The starting design was a nanobody (VHH) modelled against the beta-lactamase repressor from Staphylococcus. All structures and outcomes here were computed, so every change in binding is a prediction rather than a measurement.

Target sequence: MTEKAPDISNAEWEIINVLWTQSPLSANHIIEQVQQSKAWNEKTIRTLITRLYKKGLLSREKQDGVYQYTPTVEEDYMKYEKTKTLVNQLYGGDVKSLVLNFVEQKELNEQDLQELHDLLEDLDK

Starting nanobody, numbered sequentially along the chain: QVQLQESGGGLVQAGGSLRLSCAASGSITEFNDAGWYRQAPGKQREFVAISVGGSTSYAGSVKGRFTISRDNAKNTVYLQMNSLEPEDTAVYYCNVDKGFIGYWGQGTQVTVSA

CDR2 lay along the target's A39 to N41 loop and the helix after it. Binder I50 and framework F47 rested on target W40, and binder V52 on target T44, T47 and L48. Binder S55, T56 and S57 supplied hydrogen bonds to target N41 and T44. In CDR1, D33 formed a salt bridge with target R51 and a hydrogen bond to S9. In CDR3, D97 hydrogen-bonded to target N10, F100 sat among target I8, W13, M78, E81, K82 and T85, and I101 lay against target T85, L86 and Q89. All substitutions below were in the binder.

The first step, S55I+S57G, was far inferior to the starting design by the score. Both CDR2 serines had hydrogen-bonded to target T44, and S57 also to N41. Neither isoleucine nor glycine has a hydroxyl to continue those bonds, a plausible reason why the variant could not be placed reliably.

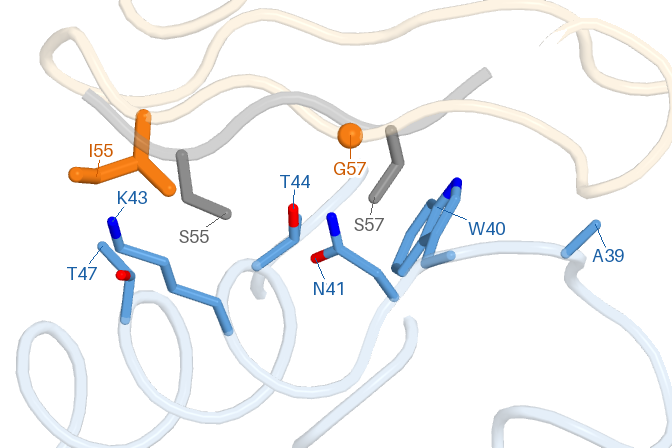
S55I+S57G near target W40, N41, K43 and T44, with old side chains in gray, new ones in orange and target residues in blue. Each close-up shows one of several predicted models, with close polar atoms joined by dashes; a bond that most other predictions lack is treated as absent in the text.

S57K+Y103G was predicted to destabilize the complex severely, and its position on the target was uncertain. A long, charged lysine may not fit where the serine had nestled against target W40, N41 and T44. Y103 in CDR3 had only grazed target Q89, though its ring could also have supported the loop.

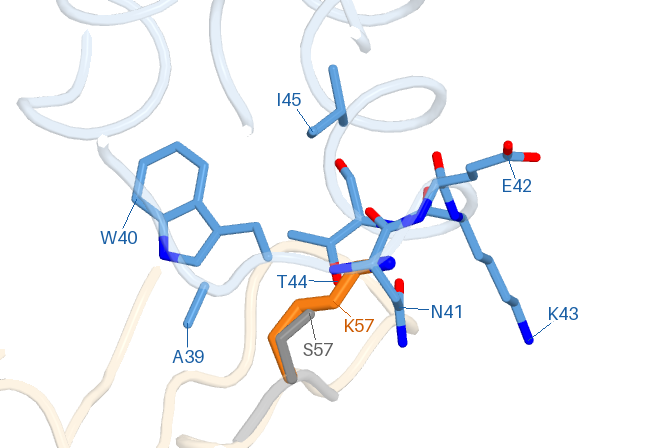
S57K, with the variant laid onto the earlier design's pose, beside target W40, N41 and T44.

By the score, S57V+F100L was also far inferior. Valine offered no hydroxyl to target N41 or T44, and leucine replaced the broad ring that had lain between target I8, W13 and M78. With no dependable model of the complex, the two effects could not be separated.

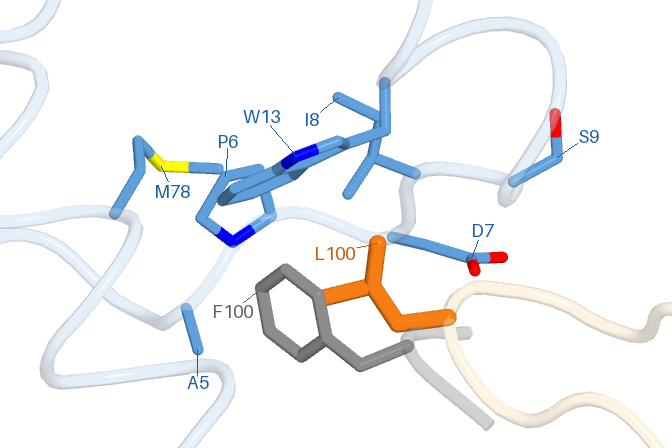
F100L, with the variant laid onto the earlier design's pose, near target I8, W13 and M78.

G53D+I101F was predicted to stabilize the complex and became the current lead. In CDR2, G53 had scarcely reached target R51, whereas the aspartate formed a salt bridge with it and rested against T47. F101 covered the same target residues as the isoleucine, T85, L86 and Q89, with a larger side chain, and binder F100 now also met target D7. The charge pairing, the fuller packing or both could have accounted for the gain.

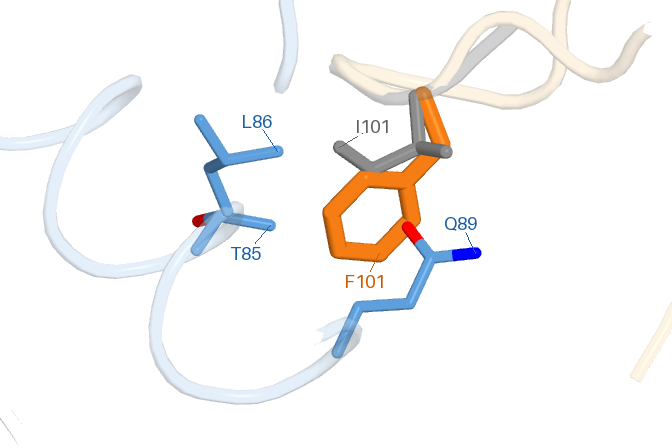
I101F against target T85, L86 and Q89.

A large predicted destabilization followed from D97Q+G99F, which yielded no trustworthy pose. D97 had hydrogen-bonded to target N10 and its backbone, and glutamine removed the charge from those bonds. G99 had skimmed target D7, I8 and S9, where a phenyl ring may have lacked room.

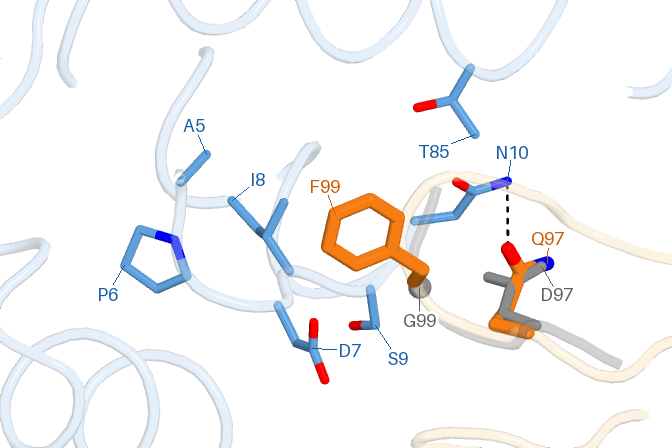
D97Q+G99F near target D7, I8, S9 and N10.

G54E+D97E was superior by the score and took over as the current lead. G54 in CDR2 had no lasting contact, and the glutamate only brushed target K43, although their charges are complementary. E97 kept both the negative charge and the hydrogen bonds to target N10, while binder S57 regained a hydrogen bond to target N41. These small shifts did not show which substitution helped.

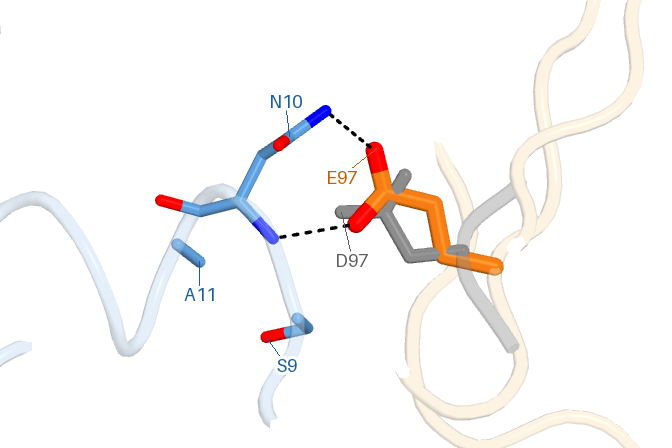
D97E beside target S9, N10 and A11.

F100L on its own was predicted to destabilize the complex greatly. The leucine retained target K82 and T85 but lost D7, I8, W13, M78 and E81. Next to it, binder F101 traded target T85 for L90. The smaller side chain apparently could not fill the largely hydrophobic site that the ring had occupied.

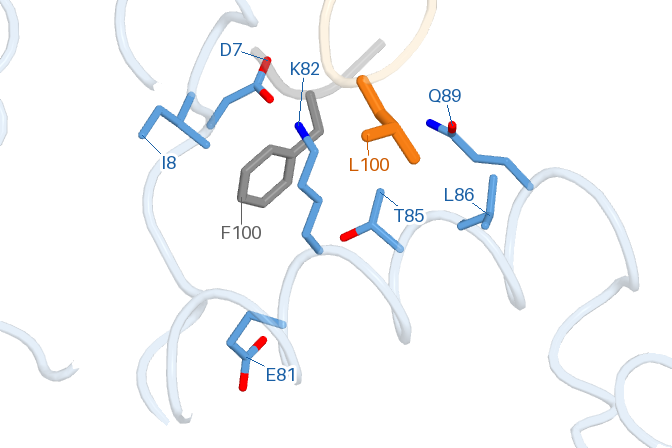
F100L near target D7, I8, E81, K82 and T85.

The next step, I28L, was superior by the score and was carried forward as the current lead. Neither side chain at this CDR1 position kept in touch with the target, so direct contact did not explain the result. Elsewhere, binder E97 gained hydrogen bonds to target S9 and the A11 backbone while giving one up to N10, binder D33 lost its bond to S9, and binder F101 reached target K82. A subtle repositioning of the loops was one possible cause.

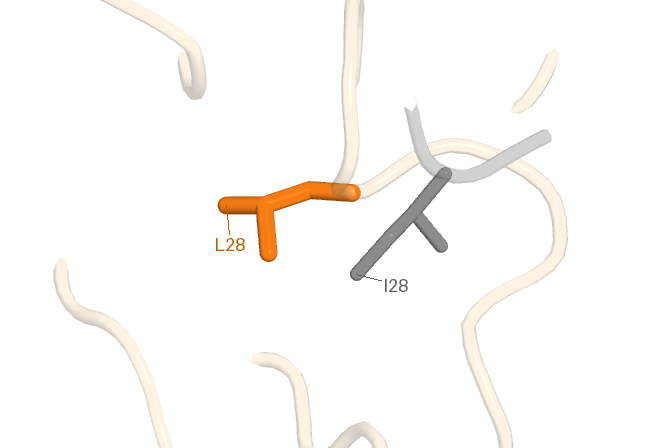
I28L, with the old binder laid onto the new pose and no target residue close enough to be drawn.

D53E+S57F proved far inferior to the current lead by the score, and the modelled placement was unreliable. Glutamate kept the charge facing target R51 but lengthened its reach. Phenylalanine put a bulky ring where the serine had bonded to target N41 and T44. Every replacement of S57 so far had removed that hydroxyl and fared badly, though always alongside another substitution.

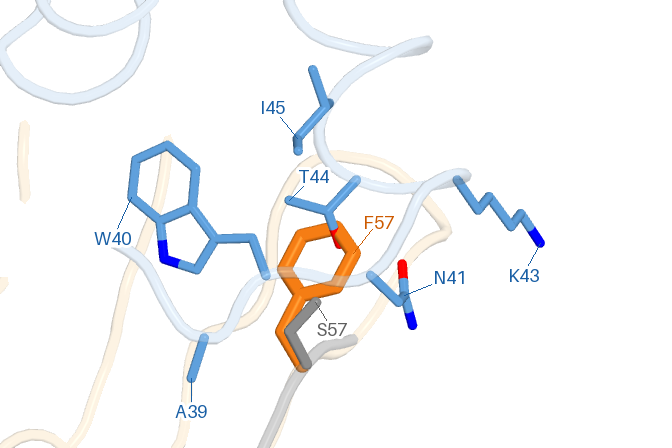
S57F, with the variant laid onto the earlier design's pose, near target W40, N41 and T44.

For F100V+F101N, the prediction was a strongly destabilized complex with no well-defined pose. Both CDR3 rings were gone. Valine was probably too short to span the site between target W13 and T85, and asparagine brought a small polar group to the surface around target L86.

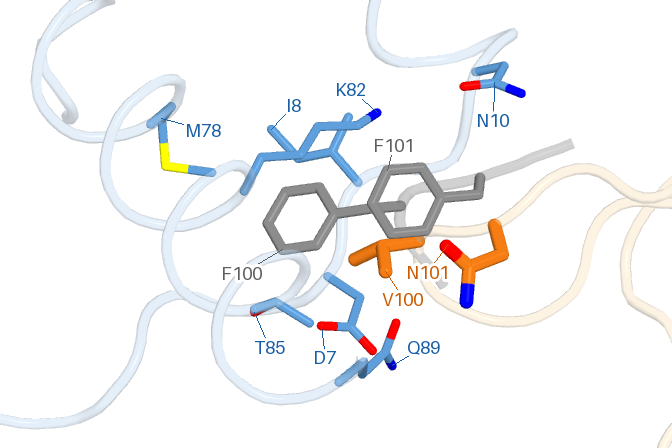
F100V+F101N near target I8, M78, K82, T85 and Q89.

I50L+D53G came out far inferior by the score. L50 still lay on target W40, but the glycine gave up the salt bridge to R51 and the contact with T47. Hydrogen bonds shifted too: binder S57 lost one to target N41, binder S55 gained one to the T44 backbone, and binder E97 exchanged target S9 and A11 for N10. Leucine's different branching may have altered how CDR2 sat.

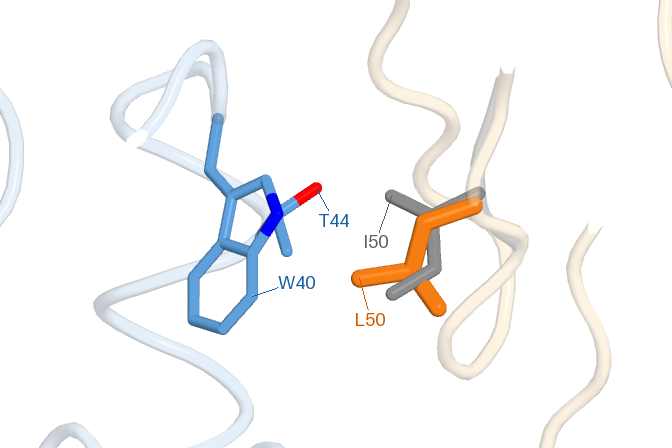
I50L beside target W40 and T44.

D53G+E97D left predicted stability essentially unchanged, and the current lead was kept. The salt bridge from position 53 to target R51 disappeared again. The shorter D97 held its bond to the target's A11 backbone but lost those to S9 and the N10 backbone. The salt bridge therefore seemed dispensable here, perhaps because binder D33 still paired with R51. This cast suspicion on I50L in the previous step, without isolating it.

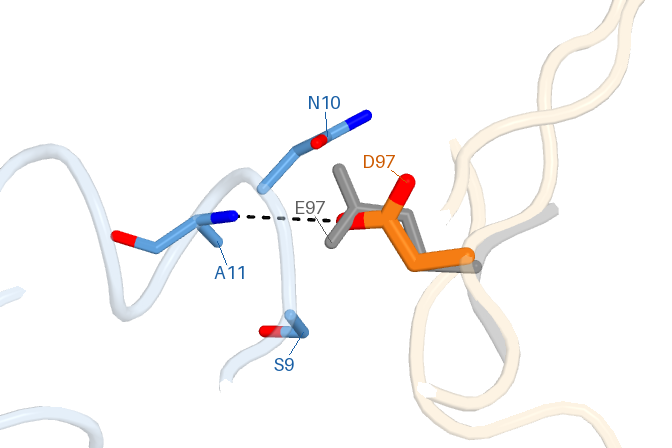
E97D beside target S9, N10 and A11.

The single substitution F101L was predicted to destabilize the complex substantially. Leucine stayed on target L86 and Q89 but no longer reached K82 or T85. Binder F100 also lost target W13, and the hydrogen bond to target S9 passed from binder E97 to D33. The ring probably both covered the helix and braced its neighbour. Isoleucine had served here in the starting design, so shape may have mattered as well as size.

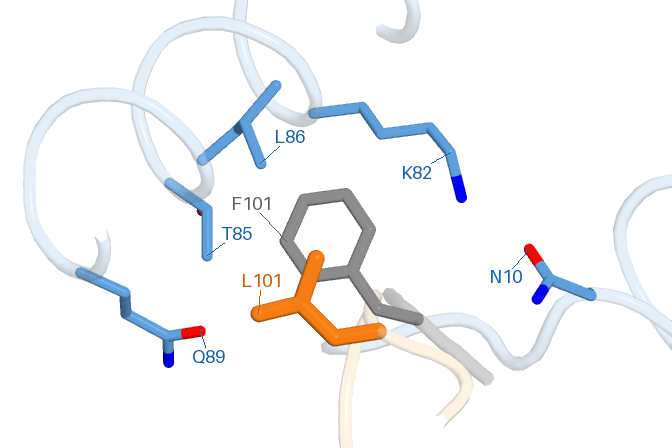
F101L near target K82, T85, L86 and Q89.

With D33S+I50L, the design was far inferior by the score and could not be positioned with any certainty. Serine could not continue the salt bridge from D33 to target R51, and I50L again changed the side chain lying on target W40. Either could have been responsible.

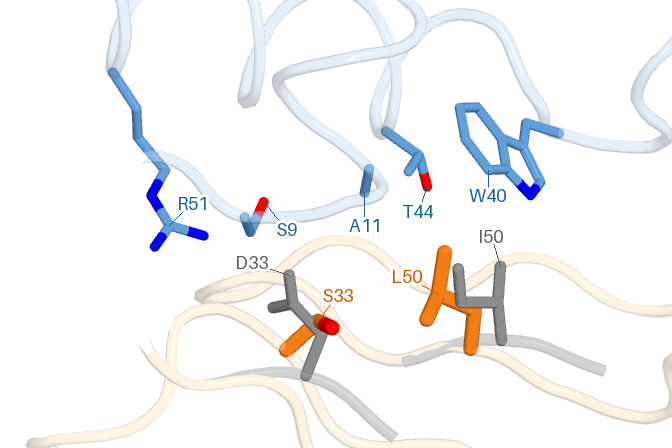
D33S+I50L near target S9, W40, T44 and R51.

Y58N+E97T brought a large predicted loss of stability and no credible pose. Y58 in CDR2 had made only glancing contact with target A39. E97 had bonded to target S9 and the backbone of N10 and A11, which a short, neutral threonine would probably do less well. Backbone NH groups at the start of a helix generally welcome a negative charge, consistent with aspartate and glutamate both being tolerated here.

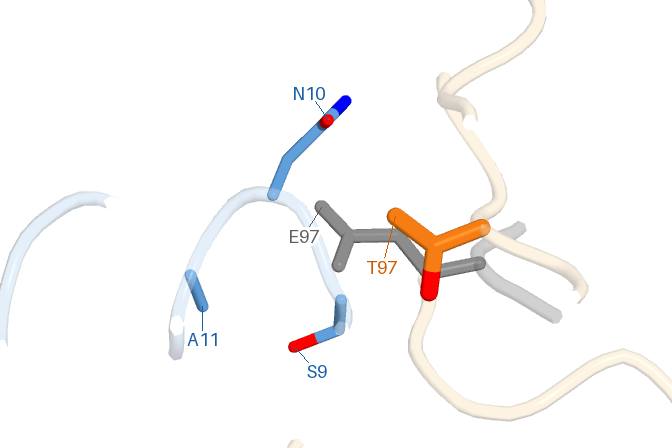
E97T beside target S9, N10 and A11.

T56S+F100L was far inferior to the current lead by the score. S56 preserved the hydrogen bond to target N41, which came from the binder's backbone. L100 held target D7, I8, K82 and T85 but lost W13, M78 and E81, and binder F101 slipped off target K82. Since F100L had been very costly alone, it was the likelier cause.

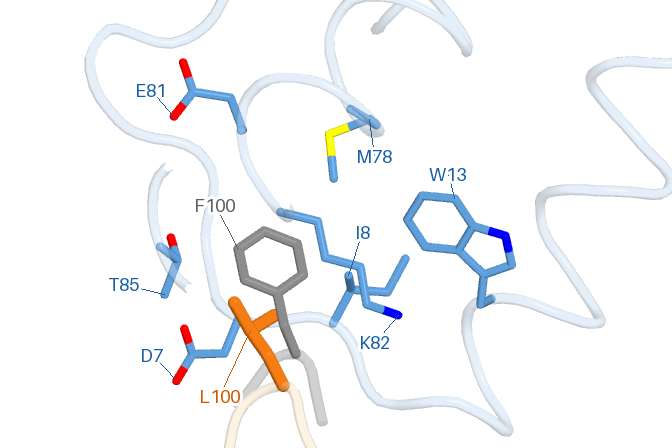
F100L among target I8, W13, M78, E81, K82 and T85.

The best design overall carried I28L+G53D+G54E+D97E+I101F. It was far superior to the start by the score, and its interface was predicted with confidence.

Final nanobody: QVQLQESGGGLVQAGGSLRLSCAASGSLTEFNDAGWYRQAPGKQREFVAISVDESTSYAGSVKGRFTISRDNAKNTVYLQMNSLEPEDTAVYYCNVEKGFFGYWGQGTQVTVSA

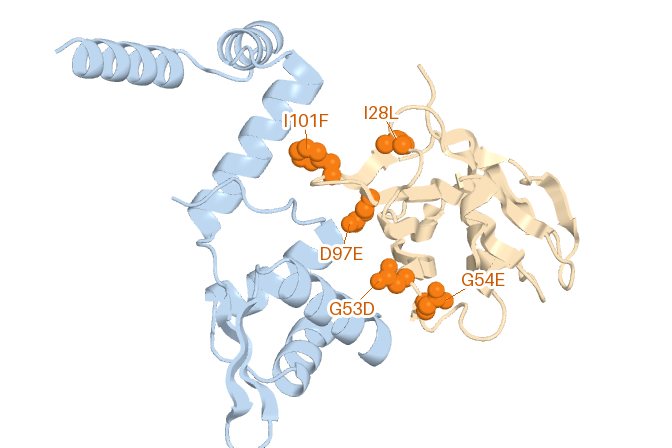
The whole final complex, with the target in pale blue, the binder in pale orange and the side chains that differ from the start as orange spheres.

The predictions most clearly favored two aromatic side chains in CDR3: F100 reaching target I8, W13 and M78, and F101 covering target K82, T85, L86 and Q89. Leucine at either position was enough to cause a large predicted loss. They also favored leucine over isoleucine at binder position 28, away from the interface.

The evidence elsewhere came from paired substitutions and was less direct. It favored an acidic residue at binder position 97 facing target S9 to A11, D33 opposite target R51, I50 on target W40, and small hydroxyl side chains at binder positions 55 and 57 for target N41 and T44. D53 offered R51 another partner but did not appear essential. On these predictions, the changes to avoid were shrinking either CDR3 ring, neutralizing position 33 or 97, replacing S57, putting leucine at position 50 and adding bulk at G99.